A phenylalanine on a strand, next to a helix bearing isoleucines and charged side chains, marked this site on a dinitrogenase iron-molybdenum cofactor biosynthesis protein from the Terrabacteria group. The binder was a nanobody, numbered sequentially rather than by an antibody scheme. All structures and binding effects were computed, not measured, and may be mistaken.

Target: MRIAIPVQNNTKDTKVSTSFGRSPYFLIFDIKENVTQYIVNTAKDAQGGAGIKASQIIIDNKADVVITPQCGNNAYEVLKEAGIEVLESKGDIVEKNIIYYQNQKLNSLTDVHAGFHGAK

Starting nanobody: EVQLVESGGGLVQAGGSLRLSCVASGITLNDILHAWYRQPPGNERDWVATIFYGFEEDADSVKGRFTVSRDNAKNTLYLQMNSLEPEDTATYYCWDNSIKIWGQGTLVTVSS

Structure prediction before any mutation:
């Protein structure tokens, strides 16, 4: 099980990024191996479609689940079509969100209010 | 052999306190995910509290009353339980997420 989280830095004290497609990094936590990796998000500087490009980076890094504060509709659909679960983060502490995931305390991002289309 | 052994359970009156211990052998406790679960009589096993890298989260039903901690030098996970209620009656288990093992459990009975 590999968890992907958009993060602001590549250090142990990093915080969850408020942007999915334009976050500086993705943190990948492998629960089975108890290993953390930081992946540079090369999509952050894209002229357009950063969310879709970031979704492909997540897929290429074999994430099974994404924990993020928000995600654009197109990026969400790419992730879902790839069989990746997308969950809404609670607060900006990475370690707490991993605890919440492990204990089934995170909601699917699709449980967020239906009227929101995101600032694209 | 890797084992987790819980202790400290027993009979306590409502409003009382207990401290549970979980001693690991065959593995070193570290900063990875460790948790307490409980199984009330006739019910499924429920999450109680987790510690991960010094961050702690508790289930809503015990928030403010229970505290999980870890002493790496003693290779021991603790659960401090205060303001106990009869609804806290359960067998308490510790859980190591890296090797996915349970302890044998320790019974806590809270009388009214």
């Amino acid at each position: 099980m590999r968890i992907a989280i958009p993060v602001q830095n590549n250090t142990k004290d990093t915080k969850v990024s408020t942007s999915f497609g334009r976050s500086p990094y993705f943190l990948i936590f492998d629960i089975k191996e108890n290993v953390t990796q930081y992946i540079v998000n090369t999509a952050k500087d894209a002229q357009g479609g950063a969310g879709i490009k970031a979704s492909q980076i997540i897929i290429d890094n074999k994430a099974d689940v994404v924990i993020t504060p928000q995600c654009g509709n197109n990026a969400y659909e790419v992730l879902k079509e790839a069989g990746i679960e997308v969950l809404e983060s609670k607060g900006d502490i990475v370690e707490k969100n991993i605890i919440y995931y492990q204990n089934q305390k995170l909601n699917s991002l699709t449980d967020v209010h239906a009227g929101f289309h995101g600032a694209k | 052999e890797v084992q987790l052994v819980e202790s400290g359970g027993g009979l306590v009156q409502a409003g009382g306190s207990l401290r549970l211990s979980c001693v690991a052998s065959g593995i070193t406790l570290n900063d990875i995910l460790h948790a307490w679960y409980r199984q009330p009589p006739g019910n499924e096993r429920d999450w109680v509290a987790t510690i991960f890298y010094g961050f702690e989260e508790d289930a809503d039903s015990v928030k403010g009353r229970f505290t999980v901690s870890r002493d790496n030098a003693k290779n021991t996970l603790y659960l401090q339980m205060n303001s106990l209620e009869p609804e806290d009656t359960a067998t308490y288990y510790c859980w190591d997420n890296s090797i996915k093992i349970w302890g044998q459990g320790t019974l806590v009975t809270v009388s009214s």

CDR2 supplied much of the starting interface. Binder F52 lay against that phenylalanine, target F29, and against E95, I98 and I99 of the target helix. Binder T50, Y53, F55 and E57 also met the helix, while framework Y37 and W47 hydrogen-bonded to target N103.

## Mutant 1

Y53->R + S98->A ranked higher than the start and became the current lead. In CDR2, tyrosine had only rested against target E95. Arginine kept that contact, paired its positive charge with the glutamate and hydrogen-bonded to target T36. CDR3 position 98 grazed target K32 either way, so arginine was the likelier contributor. Binder L33 loosened from target Q102, and binder T50 lost its hydrogen bond to target N103.

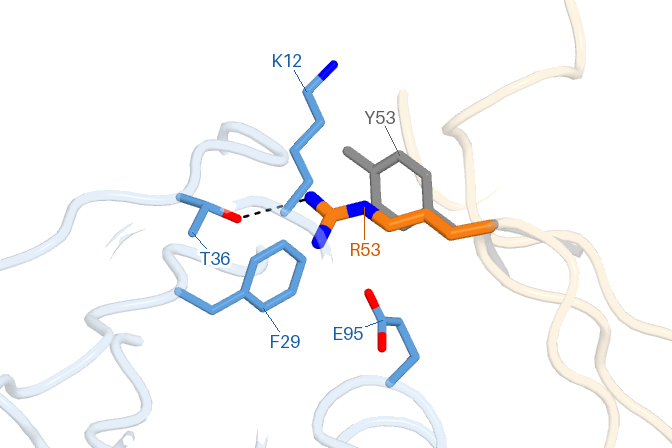
Y53->R near target K12, F29, T36 and E95, with the old side chain gray, the new one orange and target residues blue. In every panel, a dashed line is a polar contact in that particular model; the text follows the consensus of the predictions, so the two can differ.

## Mutant 2

L33->E + F55->R + E56->L ranked far below the current lead, with no reliable placement on the target. Binder F55 had covered target I93, E95 and K96, while the other two positions made only glancing contact. Arginine may have suited the nonpolar isoleucine and positive lysine poorly.

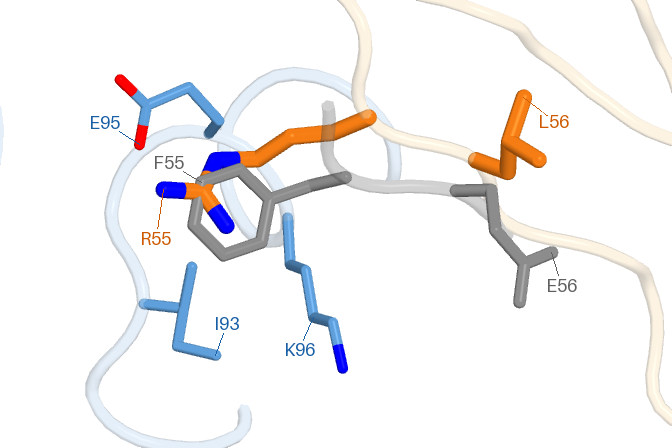
F55->R + E56->L beside target I93, E95 and K96.

## Mutant 3

F52->Y + K100->W was expected to hurt greatly, and the complex could not be modelled with confidence. Tyrosine added a hydroxyl to a ring facing the hydrophobic target F29, I98 and I99. Tryptophan added bulk where binder K100 had skimmed target I31 and K32. Either could have been responsible.

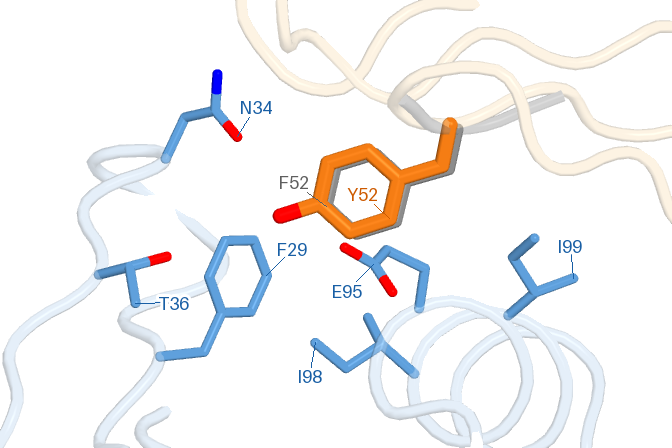
F52->Y among target F29, E95, I98 and I99.

## Mutant 4

F52->Q + E56->I + A98->L was far inferior by the score and gave no dependable pose. Binder positions 56 and 98 had been peripheral, so the likeliest cost was exchanging an aromatic ring for a polar amide against the hydrophobic patch.

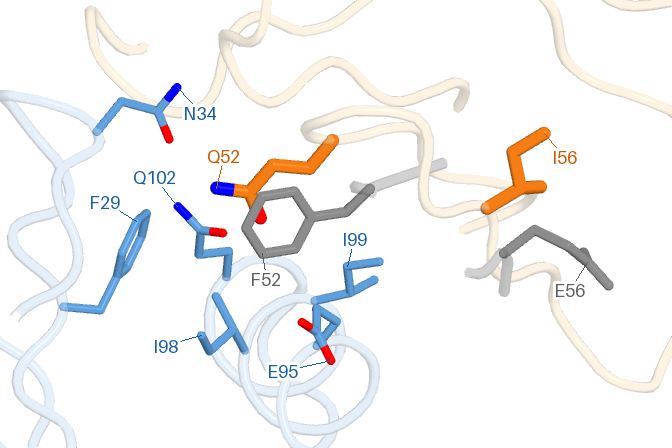
F52->Q + E56->I with target F29, E95, I98 and I99.

## Mutant 5

T50->R + F52->S + K100->Y ranked much lower, and its binding mode was uncertain. Binder T50 and F52 had both leaned on target I99. A long, charged arginine and a small, polar serine were probably poor partners for that isoleucine, though the tyrosine's share was unknown.

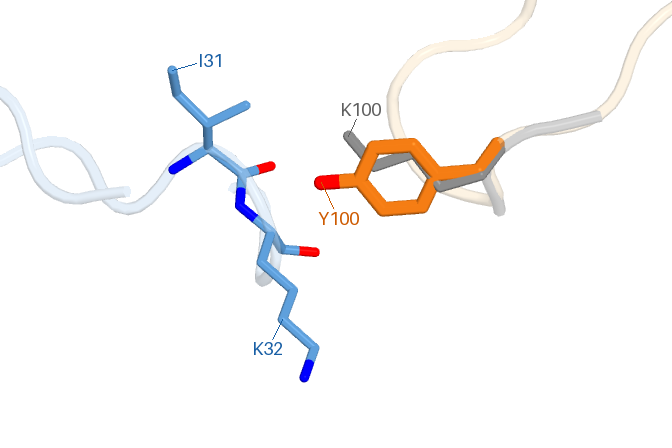
Binder K100->Y, laid onto the current lead's pose, near target I31 and K32.

## Mutant 6

L33->M + E57->V ranked far higher and became the current lead. In CDR1, methionine settled against target Q102, which leucine had hardly reached. In CDR2, valine kept the packing against target K96, I99 and Y100, but gave up glutamate's salt bridge to the lysine and hydrogen bond to the tyrosine. Binder Y37 also lost its hydrogen bond to target N103. Better nonpolar packing apparently outweighed these polar links, which often contribute little when water competes for them. Neither mutation was tested alone.

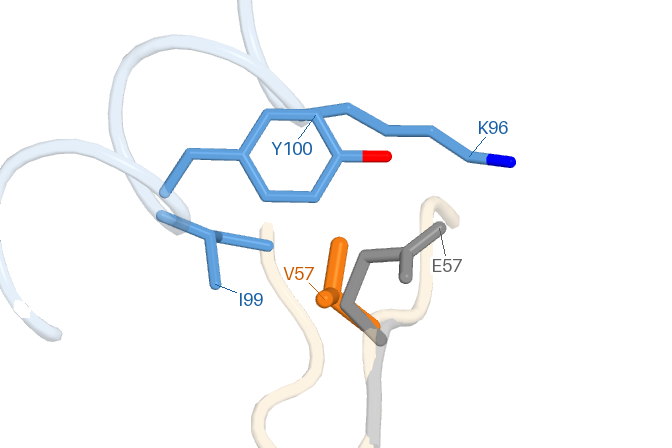
E57->V against target K96, I99 and Y100.

## Mutant 7

T50->V + F52->E + F55->L + N97->L was expected to hurt badly, and no trustworthy pose emerged. Both binder phenylalanines along the target helix were gone. Placing a negative charge beside the hydrophobic patch and acidic target E95 was plausibly the costliest part.

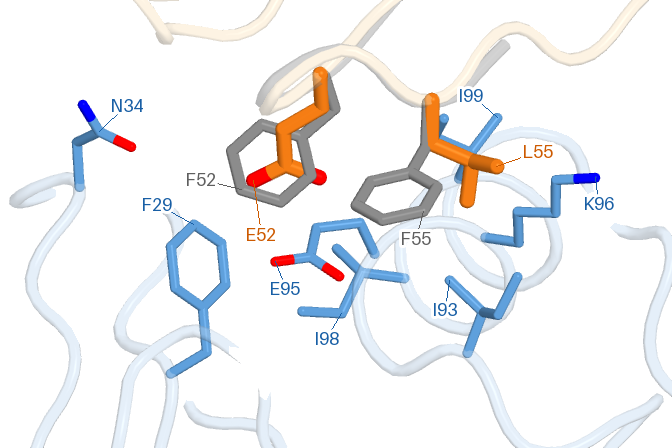
F52->E + F55->L, overlaid on the current lead's pose, with target F29, I93, E95 and I99.

## Mutant 8

R53->D + F55->Y + V57->P + N97->L was markedly inferior by the score and could not be placed reliably. Aspartate reversed the charge that had paired with target E95, probably turning attraction into repulsion. Proline may also have distorted the CDR2 backbone.

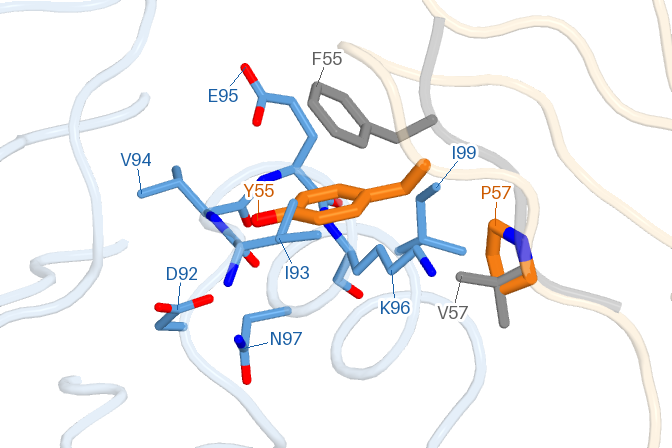
F55->Y + V57->P, superimposed on the current lead's pose, near target I93, E95, K96 and I99.

## Mutant 9

D31->G + F55->Y + E56->T + N97->V ranked higher and was carried forward. In CDR3, valine packed against target Q102, which asparagine had only brushed. Binder Y55 preserved the aromatic contact with target I93, E95 and K96, suggesting it had not been the main problem in mutant 8. Binder G31 now grazed target N34, and binder T56 stayed marginal. Valine offered the clearest new contact, but the credit could not be assigned.

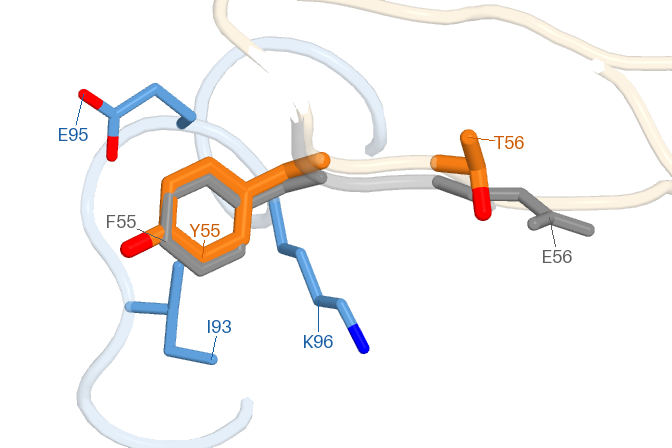
F55->Y + E56->T alongside target I93, E95 and K96.

## Mutant 10

I32->P + R53->K ranked far lower. Lysine still touched target E95 but formed neither the salt bridge nor the hydrogen bond to target T36, suggesting that arginine's reach and branched head mattered beyond charge. Proline gained packing on target N34 but may have strained CDR1, and binder V97 lost its packing on target Q102.

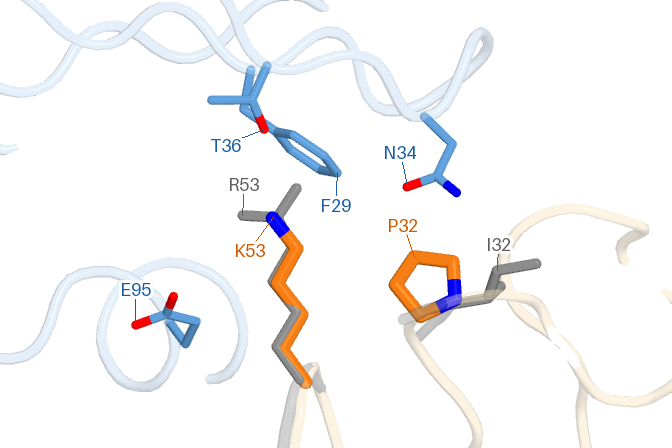
R53->K + I32->P with target F29, N34, T36 and E95.

## Mutant 11

L29->I + I32->L + G54->E was superior by the score and became the current lead. Binder L32 rested on the strand residue N34 of the target, which isoleucine had scarcely met, perhaps because leucine branches farther from the backbone. Binder T50 regained its hydrogen bond to target N103. Binder positions 29 and 54 had no lasting contacts before or after to explain any contribution.

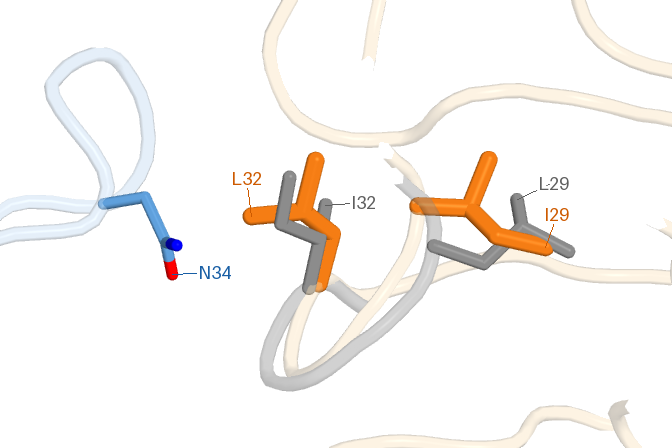
I32->L + L29->I, shown with target N34.

## Mutant 12

L32->V + F52->Y + A98->G was expected to hurt. Binder Y52 retained target F29, E95 and I99 but lost target I98. The shorter valine only skimmed target N34, and glycine gave up alanine's packing on target K32. Several small packing losses may have added up.

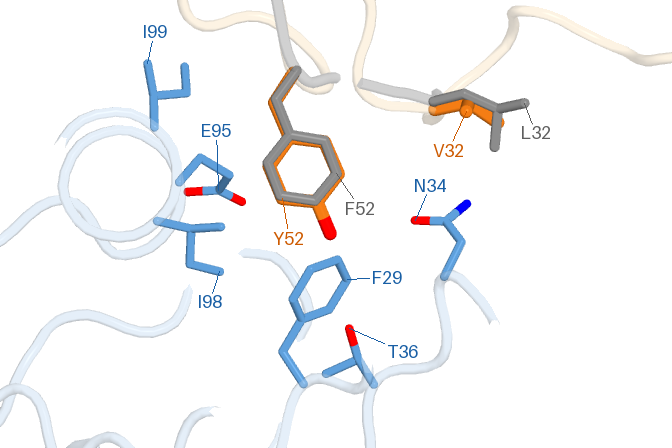
F52->Y + L32->V near target F29, N34, E95, I98 and I99.

## Mutant 13

M33->I + T50->L ranked much lower and yielded no credible pose. In the current lead, binder M33 spanned target F29 and Q102, while binder T50 touched target I99 and hydrogen-bonded to target N103. Isoleucine lacks methionine's reach and leucine lacks threonine's hydroxyl, so both were plausible causes.

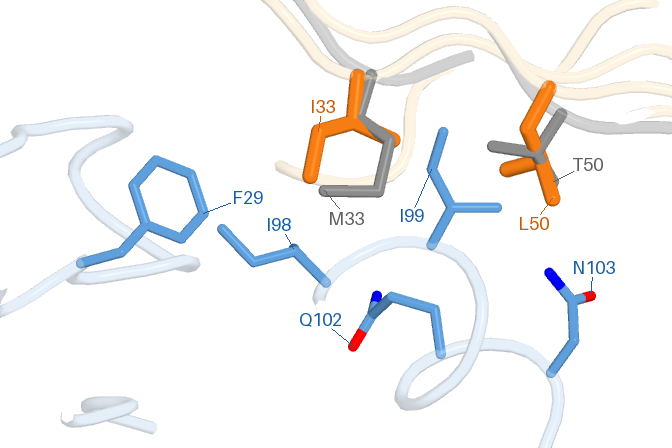
M33->I + T50->L facing target F29, I99, Q102 and N103.

## Mutant 14

F52->Y + R53->Y was far inferior by the score. Binder Y52 again missed target I98. Binder Y53 made only faint contact with target E95, with no salt bridge and no hydrogen bond to target T36, and binder M33 slipped off target Q102. The steeper fall than in mutant 12 was consistent with an important role for arginine.

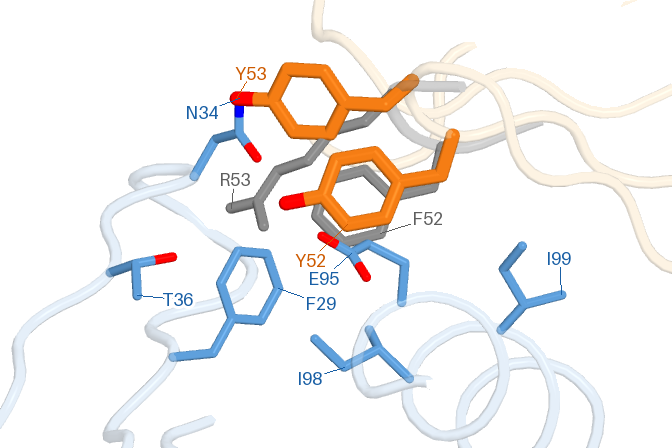
F52->Y + R53->Y beside target F29, T36, E95 and I98.

## Mutant 15

T50->L + F52->W was expected to hurt severely. Leucine stayed on target I99 but lost the hydrogen bond to target N103, and tryptophan met the same residues as phenylalanine. Earlier leads had also lacked that bond, so the contacts did not explain so large a drop. Crowding by two larger side chains was one possibility.

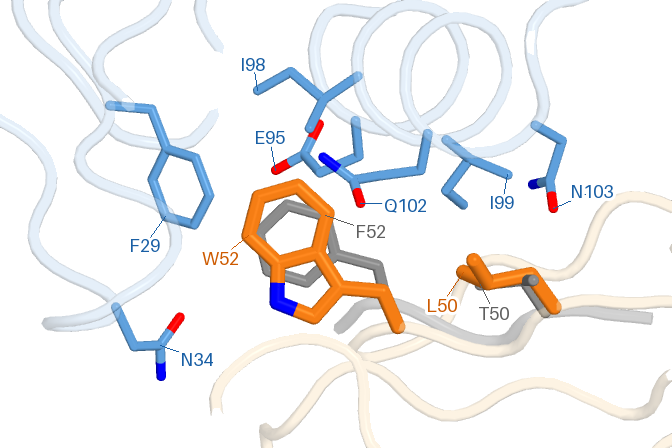
F52->W + T50->L among target F29, I98, I99 and N103.

## Mutant 16

G31->L + M33->L ranked lower. Binder L33 kept target F29 but lost target Q102, while binder position 31 still only grazed target N34. Together with mutants 6 and 13, this suggested that methionine's long, unbranched chain suited the space best.

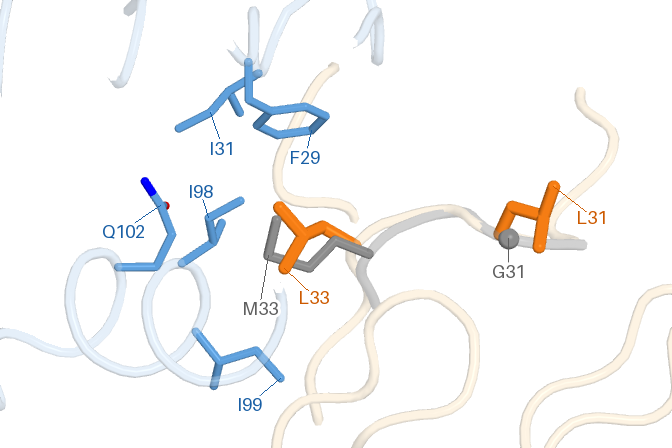
M33->L + G31->L with target F29, I98, I99 and Q102.

## Mutant 17

L32->W + A98->S ranked about level with the current lead and was not kept. Tryptophan covered target E33 as well as N34. Serine stayed against target K32 and hydrogen-bonded to the backbone of target I31, and the backbone of binder G31 hydrogen-bonded to target N34. The added contacts brought no clear gain, perhaps because water served this polar edge equally well.

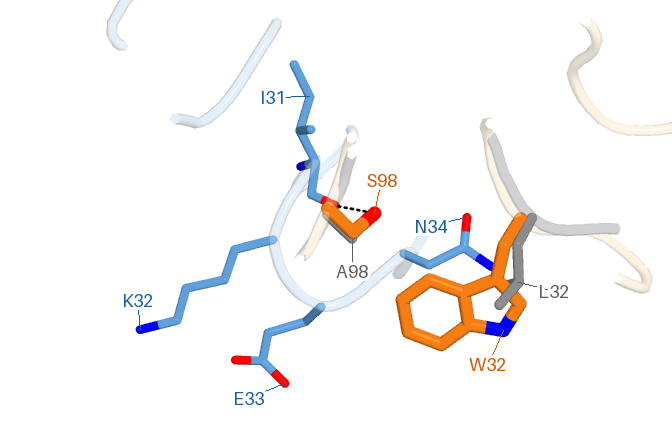
L32->W + A98->S next to target I31, K32, E33 and N34.

## The resulting design

Mutant 11 was the best overall, ranking far above the start with a confidently predicted interface. It carried L29->I + D31->G + I32->L + L33->M + Y53->R + G54->E + F55->Y + E56->T + E57->V + N97->V + S98->A.

Final nanobody: EVQLVESGGGLVQAGGSLRLSCVASGITINGLMHAWYRQPPGNERDWVATIFREYTVDADSVKGRFTVSRDNAKNTLYLQMNSLEPEDTATYYCWDVAIKIWGQGTLVTVSS

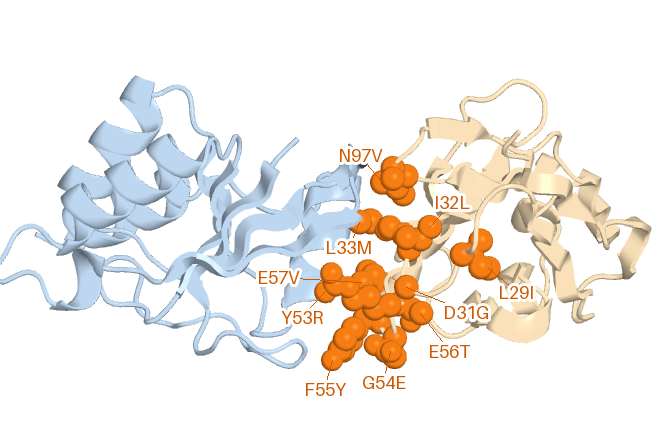
The final complex, with the target pale blue, the binder pale orange and side chains that differ from the start as orange spheres.

Because mutations always came in groups, each positional preference remained an inference. The predictions favored an interface carried by CDR2: phenylalanine at binder 52 against target F29, I98 and I99, and arginine at binder 53 engaging target E95 and T36. Along the target helix, they favored a small threonine at binder 50, an aromatic ring at 55 and a compact nonpolar side chain at 57.

Around this core, the preferred design had binder M33 spanning target F29 and Q102, binder V97 on target Q102, and framework W47 against target N103 and K105. Leucine at binder 32 met target N34, with tryptophan apparently tolerated there.

The predictions disfavored every mutant that replaced binder F52 or T50, or removed R53 or M33 once they were in place. They argued against charge or extra bulk on the hydrophobic patch, against proline at binder 32 or 57, and against assuming that conservative swaps such as F52->Y or R53->K would be harmless.